User: What chemical problem does this site on a JAB domain-containing protein from Hyphomicrobiales pose for a minibinder?

Target: MRIELALDIEPRLRTALHRAGSREIGGMLFAEQLAPARFRIIDFSLDPHSGSRTNFRRDPALHHAALTAFFDKTGRDFSRFNYLGEWHSHPSFPAQPSREDIDTMTDLVENGRSEITFALLLIVRLRFWMWMDYSMTAFAQGYPPHRARLANRII

Starting binder: MAELSDYMSEDEIKEFLEFAKKLQKKAKEISKKTGIDVKKVHFRLIYRKMGPGITLEAMQAIFRAIGENLGFYISDEEVEKLYYEVRAQ

Here is the predicted structure of the unmutated complex.
Amino acid sequence: MRIELALDIEPRLRTALHRAGSREIGGMLFAEQLAPARFRIIDFSLDPHSGSRTNFRRDPALHHAALTAFFDKTGRDFSRFNYLGEWHSHPSFPAQPSREDIDTMTDLVENGRSEITFALLLIVRLRFWMWMDYSMTAFAQGYPPHRARLANRII
Amino acid sequence: MAELSDYMSEDEIKEFLEFAKKLQKKAKEISKKTGIDVKKVHFRLIYRKMGPGITLEAMQAIFRAIGENLGFYISDEEVEKLYYEVRAQ
Repeated sequence: MRIELALDIEPRLRTALHRAGSREIGGMLFAEQLAPARFRIIDFSLDPHSGSRTNFRRDPALHHAALTAFFDKTGRDFSRFNYLGEWHSHPSFPAQPSREDIDTMTDLVENGRSEITFALLLIVRLRFWMWMDYSMTAFAQGYPPHRARLANRII
Repeated sequence: MAELSDYMSEDEIKEFLEFAKKLQKKAKEISKKTGIDVKKVHFRLIYRKMGPGITLEAMQAIFRAIGENLGFYISDEEVEKLYYEVRAQ
């Protein structure tokens, strides 16, 4: 599986992280499928009242509204444009999923309530002035979590 | 002339240099596999992490500190050449 960011995503994330300071923020990742097993993250949602300094909290009402808005603007072409996963920041922690992050995402893909059987978790951290670290973990129903990578654009 | 301490605390500089050392090792591996000049690879790995909003002066300060602490030297003039080259793409 190959995942890339649209050109505007990283600057928009940096702006959001700068505005949030020490607060954890997050939302959903929305993607375009470019080919079998190839996706481009083209948008993300941002919960306006994301959690405390130590924890992001998902707002179900904002989550539903953001999903609906994305589907409406993409003409409900689910084979091409769809939800791909979740993101949030760790301003005071390594850019790695916590135990709680893993448990939440595992429940999301295993529970059956959401009909989601696959999702990515993107954790981001801004440090050293402008340095952005990330990790990306894939969650699939019936499979252990595994590390994924954003496509390298060097050279 | 800008210094790395203009952008980071002393504790942040120490931690930053640990990460830069890891990227230096990665740059050598990529250079070996691709044939691309290791200075260009290392510059672009740092630039990618910092993002396109970083100034030339900050990148020069970063690579001066990398040279002084890690022994990997890219001159201010070479950093400038690489900086405008990556931004032209």

Model: It mixes greasy and charged groups. The target's Phe128, Trp129, Met130 and Trp131 lie between Arg127 and Asp133, and its chain ends in Arg153, Ile154 and Ile155. A binder must cover hydrophobic surface while accommodating the nearby charges. All structures and binding effects here are computed predictions, not measurements. Each variant is compared with the template, the best design so far.

User: Tell me plainly whether changing the binder's glutamate 12 to aspartate helps or harms binding.

Model: Neither, really, by prediction. In helix 1, Glu12 only grazes the target's Phe128. The shorter Asp12 rests against that ring without evident benefit, so the template stays.

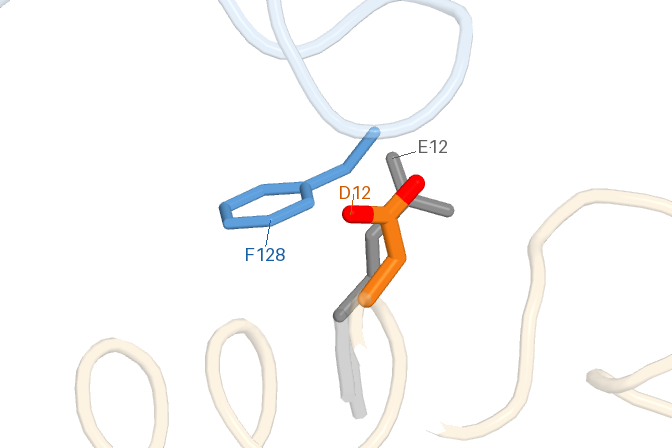
Glutamate 12 to aspartate beside target Phe128, with the old side chain gray, the new one orange and target residues blue. Here and below, any dashes link polar atoms that lie close in one sampled model; the text counts only contacts that most of the models share.

User: Is methionine 8 to arginine, with glutamate 12 to methionine, a gain or a loss?

Model: Seemingly a loss in predicted binding. The binder's loop residue Met8 normally covers target Phe128, and the variant has no reliable pose. A charge may suit that ring poorly, but neither change is tested alone.

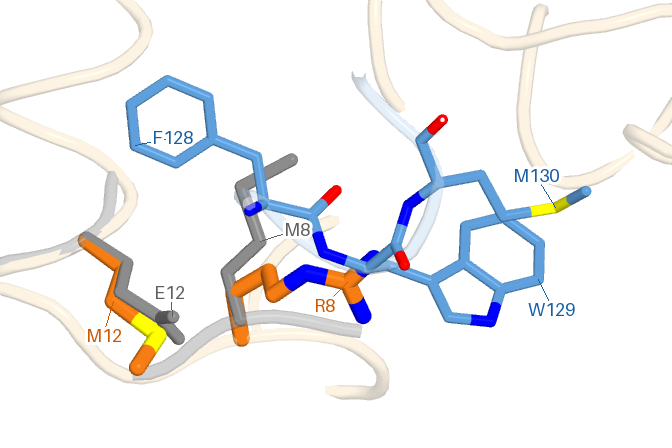
Methionine 8 to arginine and glutamate 12 to methionine, overlaid on the template pose near target Phe128, Trp129 and Met130.

User: Could phenylalanine 16 to glutamine weaken the interaction?

Model: Yes, it is predicted to. From helix 1, Phe16 lies against the target's Phe128 and Trp131. The variant cannot be placed confidently, perhaps because a polar amide is a poor substitute in an aromatic cluster.

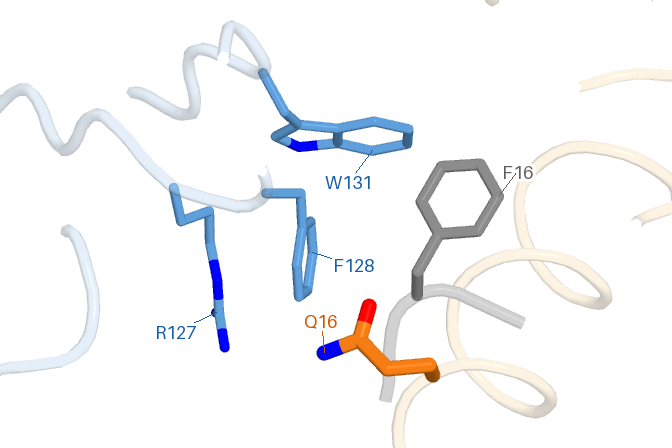
Phenylalanine 16 to glutamine, overlaid on the template pose near target Arg127, Phe128 and Trp131.

User: Does lysine 49 to alanine help or harm?

Model: It harms predicted binding. Lys49, in helix 2, leans on target Trp131 and forms a salt bridge with Asp133, while its backbone hydrogen-bonds to Arg14 and Met132. Alanine lacks both reach and charge, which may explain why no dependable pose emerges.

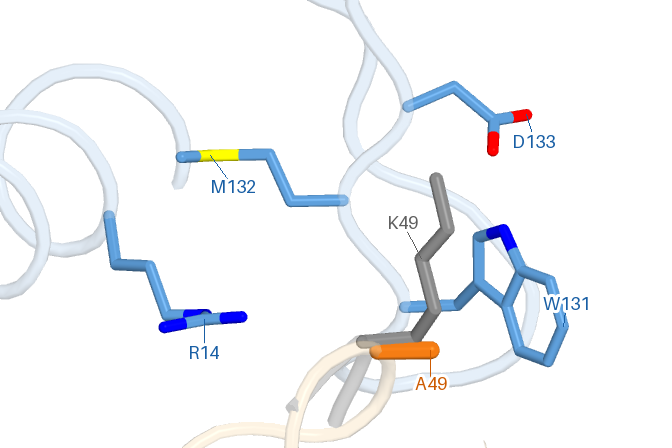
Lysine 49 to alanine, overlaid on the template pose near target Arg14, Trp131, Met132 and Asp133.

User: Is arginine 48 to glutamate, with glycine 53 to glutamine, a gain or a loss?

Model: A large predicted gain. Arg48, in helix 2, only skims the target, whereas Glu48 sits against target Arg153 and Ile154 and hydrogen-bonds to the backbone of Ile154 and Ile155. An acid plausibly suits those amides and the nearby positive charge. In the binder's loop, Gly53 hardly reaches target Met130, while Gln53 meets Pro11. Binder Met50 also gains contact with target Trp129. The changes share the credit, and both enter the template.

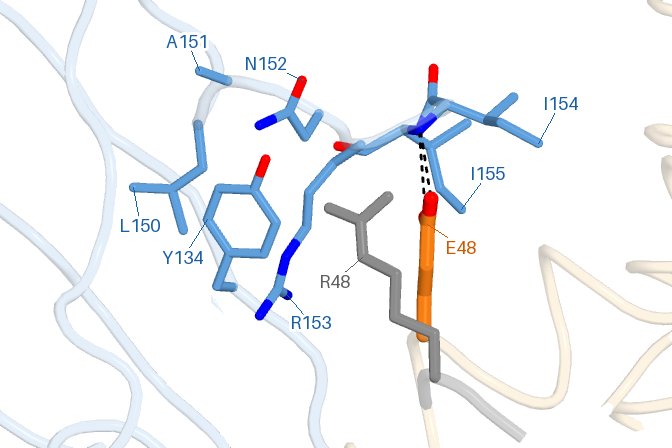
Arginine 48 to glutamate beside target Arg153, Ile154 and Ile155.

User: Could glutamate 15 to tyrosine, with glutamine 53 to tyrosine, weaken the interaction?

Model: Yes, the predicted weakening is large. Glu15, in helix 1, forms a salt bridge with target Arg127 and touches Phe128, while binder Gln53 rests on target Pro11. No trustworthy pose remains. Losing the charge pair could be responsible, as could bulk at position 53.

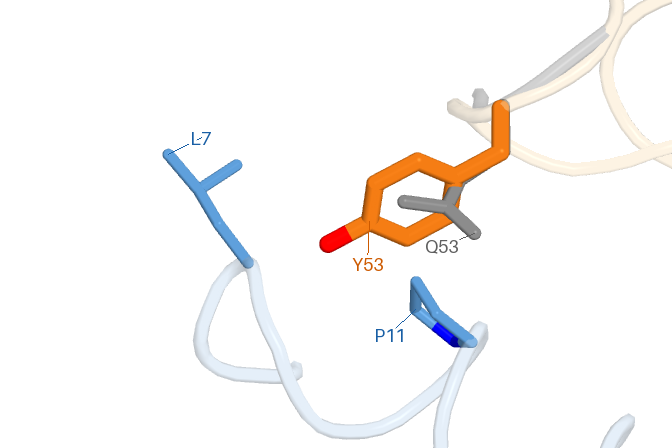
Glutamine 53 to tyrosine, overlaid on the template pose near target Leu7 and Pro11.

User: Tell me whether tyrosine 7 to asparagine, with glycine 51 to glutamine, helps or harms.

Model: It harms modelled binding greatly. Both are binder loop positions: Tyr7 lies against target Trp129, and Gly51 just brushes Glu10 and Arg14. The variant's placement is uncertain. It may miss the aromatic contact, glycine's backbone freedom, or both.

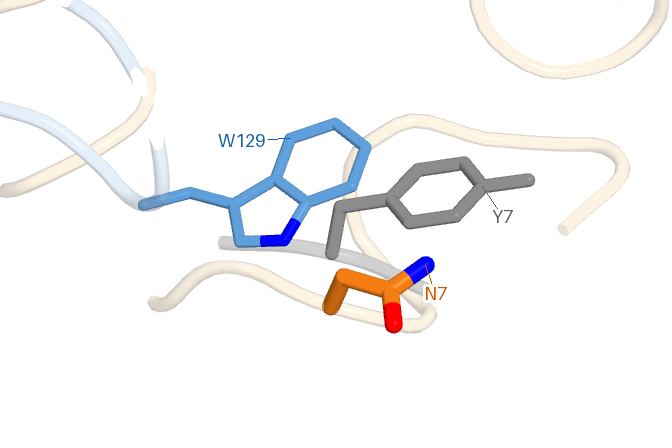
Tyrosine 7 to asparagine, overlaid on the template pose near target Trp129.

User: In your view, is lysine 49 to leucine a gain or a loss?

Model: A large loss, as computed. Leu49 keeps the backbone hydrogen bonds and the contact with target Trp131, and even reaches Ile155, but the salt bridge to Asp133 disappears. Binder Arg44 and Met50 also lose touch with target Ile154 and Trp129, respectively. Taken with the alanine variant, this suggests that hydrophobic contact cannot replace the positive charge.

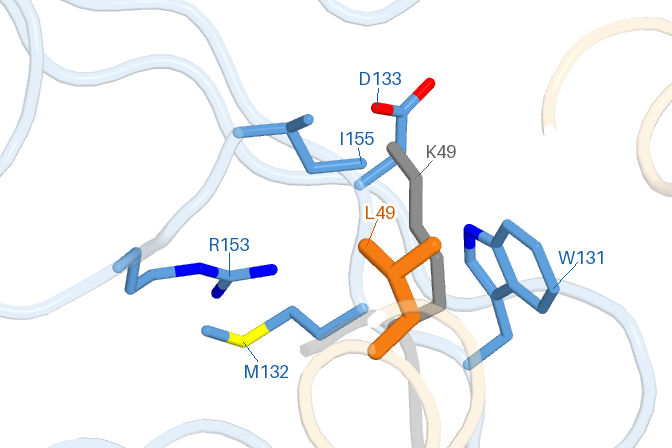
Lysine 49 to leucine beside target Trp131, Met132, Asp133 and Ile155.

User: Could glutamate 12 to tyrosine, with phenylalanine 19 to tyrosine, weaken the interaction?

Model: Unlikely; predicted binding stays similar. In helix 1, Tyr19 keeps phenylalanine's contacts with target Arg127, Phe128 and Trp131 and adds a hydrogen bond to Arg127. Binder Tyr12 settles onto Phe128, but Met8 comes off it. The gains and loss may cancel, and the template is unchanged.

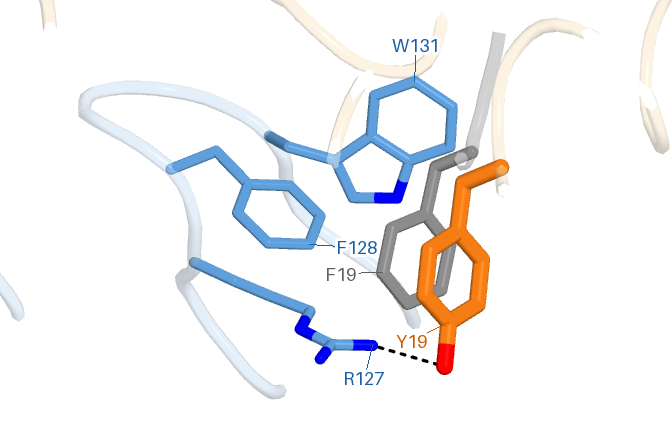
Phenylalanine 19 to tyrosine beside target Arg127, Phe128 and Trp131.

User: Does glutamate 48 to glutamine help or harm?

Model: It harms predicted binding. Gln48 still touches target Ile154 but loses Arg153 and both hydrogen bonds to the target's backbone. Binder Tyr47 replaces Leu45 against Ile154, and Met50 leaves target Trp129. Since glutamine is about the same size as glutamate, the carboxylate itself probably matters.

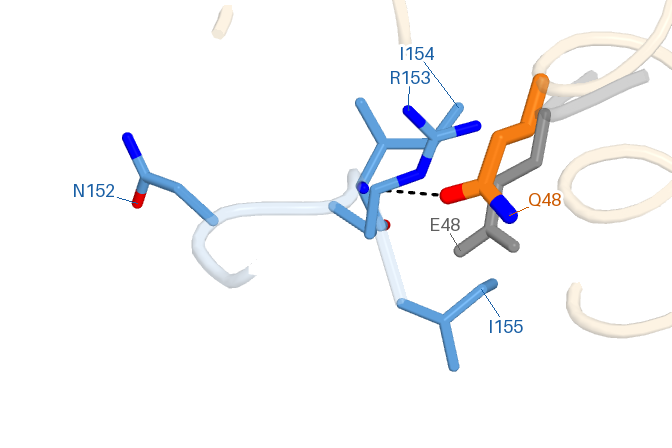
Glutamate 48 to glutamine beside target Arg153, Ile154 and Ile155.

User: Is glutamate 12 to aspartate, with proline 52 to tyrosine, a gain or a loss?

Model: Seemingly a gain in modelled binding. In the binder's loop, Pro52 touches target Glu10, whereas Tyr52 spans Leu7 and Pro11 and hydrogen-bonds to the Leu7 backbone. Asp12 again meets target Phe128. Because that change alone makes little difference on the starting design, tyrosine is the likelier contributor. Both join the template.

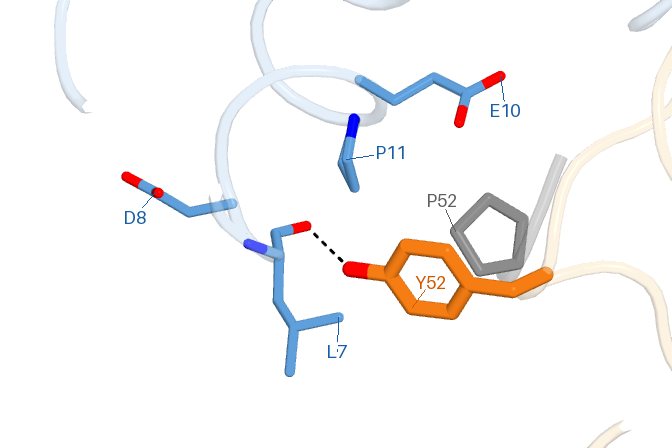
Proline 52 to tyrosine beside target Leu7, Glu10 and Pro11.

User: Could arginine 44 to glutamate, with glutamate 48 to glutamine, weaken the interaction?

Model: Yes, it is expected to weaken it sharply. Position 44, in helix 2, touches target Ile154 with either side chain. Gln48 retains target Arg153 but gives up its contact and hydrogen bond with Ile154. That fits the earlier glutamine result, though the contacts do not reveal what reversing the charge at 44 costs.

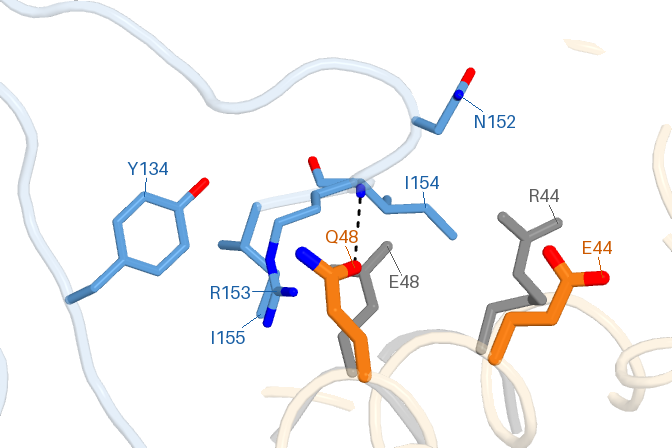
Arginine 44 to glutamate and glutamate 48 to glutamine beside target Asn152, Arg153 and Ile154.

User: Tell me plainly whether glutamate 15 to tyrosine alone helps or harms.

Model: It harms predicted binding severely, leaving no convincing pose. Tyrosine might still cover target Phe128, but it cannot reproduce the salt bridge with Arg127, so this template probably depends on that pairing.

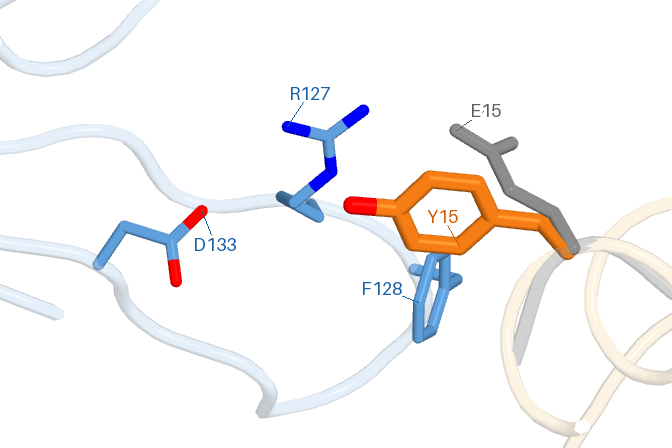
Glutamate 15 to tyrosine, overlaid on the template pose near target Arg127, Phe128 and Asp133.

User: Is methionine 50 to valine a gain or a loss?

Model: A large computed loss. Met50, in helix 2, reaches across target Trp129, Met130 and Trp131, and its backbone hydrogen-bonds to Arg14. The variant cannot be positioned reliably. Short, branched valine probably cannot follow that surface as flexible methionine does, and it also suits helices less well.

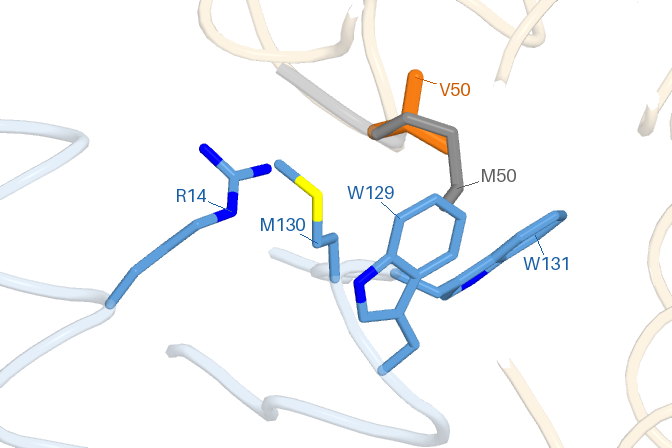
Methionine 50 to valine, overlaid on the template pose near target Arg14, Trp129, Met130 and Trp131.

User: Could alanine 20 to valine, with glutamate 48 to tyrosine, weaken the interaction?

Model: Yes, weaker binding is predicted. Ala20, in helix 1, grazes target Trp131, while Val20 makes no lasting contact. Tyr48 keeps glutamate's contacts, reaches target Ile155 and hydrogen-bonds through its own backbone to Arg153. Binder Val41 and Arg44 also gain Ile155, though Leu45 loses Ile154. These contacts do not explain the decline; the missing charge or valine's bulk might.

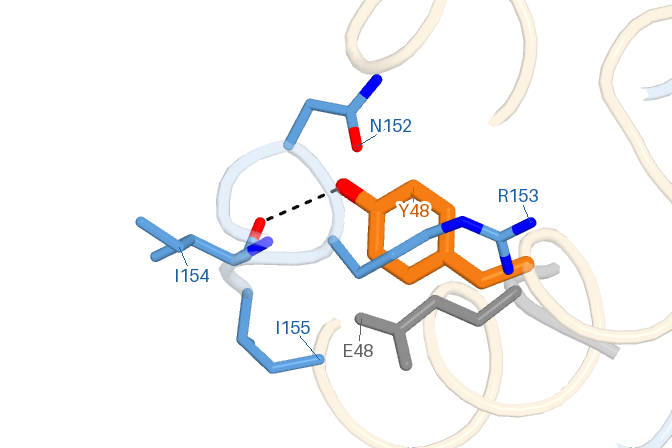
Glutamate 48 to tyrosine beside target Arg153, Ile154 and Ile155.

User: Does phenylalanine 19 to glutamate help or harm?

Model: It helps, by prediction. Glu19 preserves the contacts with target Arg127, Phe128 and Trp131 and adds a salt bridge to Arg127. Binder Arg44 also gains a hydrogen bond to the backbone of target Asn152. Charge pairing seems to offer more here than either aromatic side chain, and the template takes Glu19.

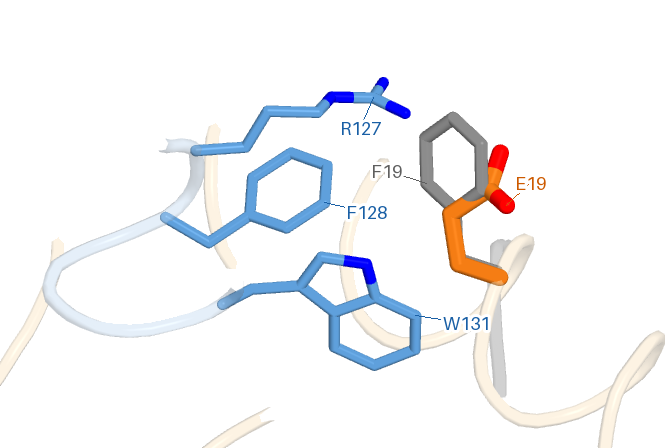
Phenylalanine 19 to glutamate beside target Arg127, Phe128 and Trp131.

User: Which design ranks best overall?

Model: The one combining glutamate 12 to aspartate, phenylalanine 19 to glutamate, arginine 48 to glutamate, proline 52 to tyrosine and glycine 53 to glutamine. Its predicted binding is far better than the starting binder's, and its interface is modelled with confidence.

Final binder: MAELSDYMSEDDIKEFLEEAKKLQKKAKEISKKTGIDVKKVHFRLIYEKMGYQITLEAMQAIFRAIGENLGFYISDEEVEKLYYEVRAQ

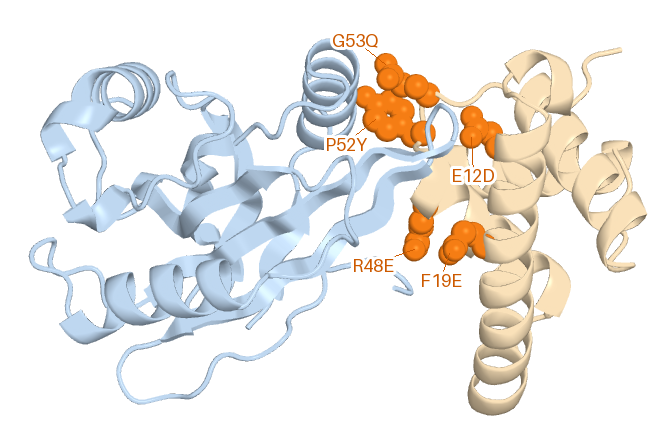
The final complex, with the target pale blue, the binder pale orange and side chains that differ from the start as orange spheres.

User: What does this target want from a binder?

Model: The predictions favor a hydrophobic center bordered by complementary charges. At the center, the binder's aromatic Phe16 and long, flexible Met50 cover the target's stretch from Phe128 to Trp131. Binder Tyr7 and Met8 extend that cover, although neither is tested alone.

Around it, they favor lysine at 49 for target Asp133, glutamate at 48 for Arg153 and the neighboring backbone, and glutamates at 15 and 19 near Arg127. In the final model, Glu19 holds that salt bridge while Glu15 rests on target Phe128. The binder's Tyr52 and Gln53 add contact with target Pro11, though each arrives alongside another change. Position 12 appears tolerant.

The predictions argue against glutamine at 16, valine at 50, and removing the charges at 15, 48 or 49. Extra contact alone is a poor guide, particularly when it comes at the price of a well-placed charge.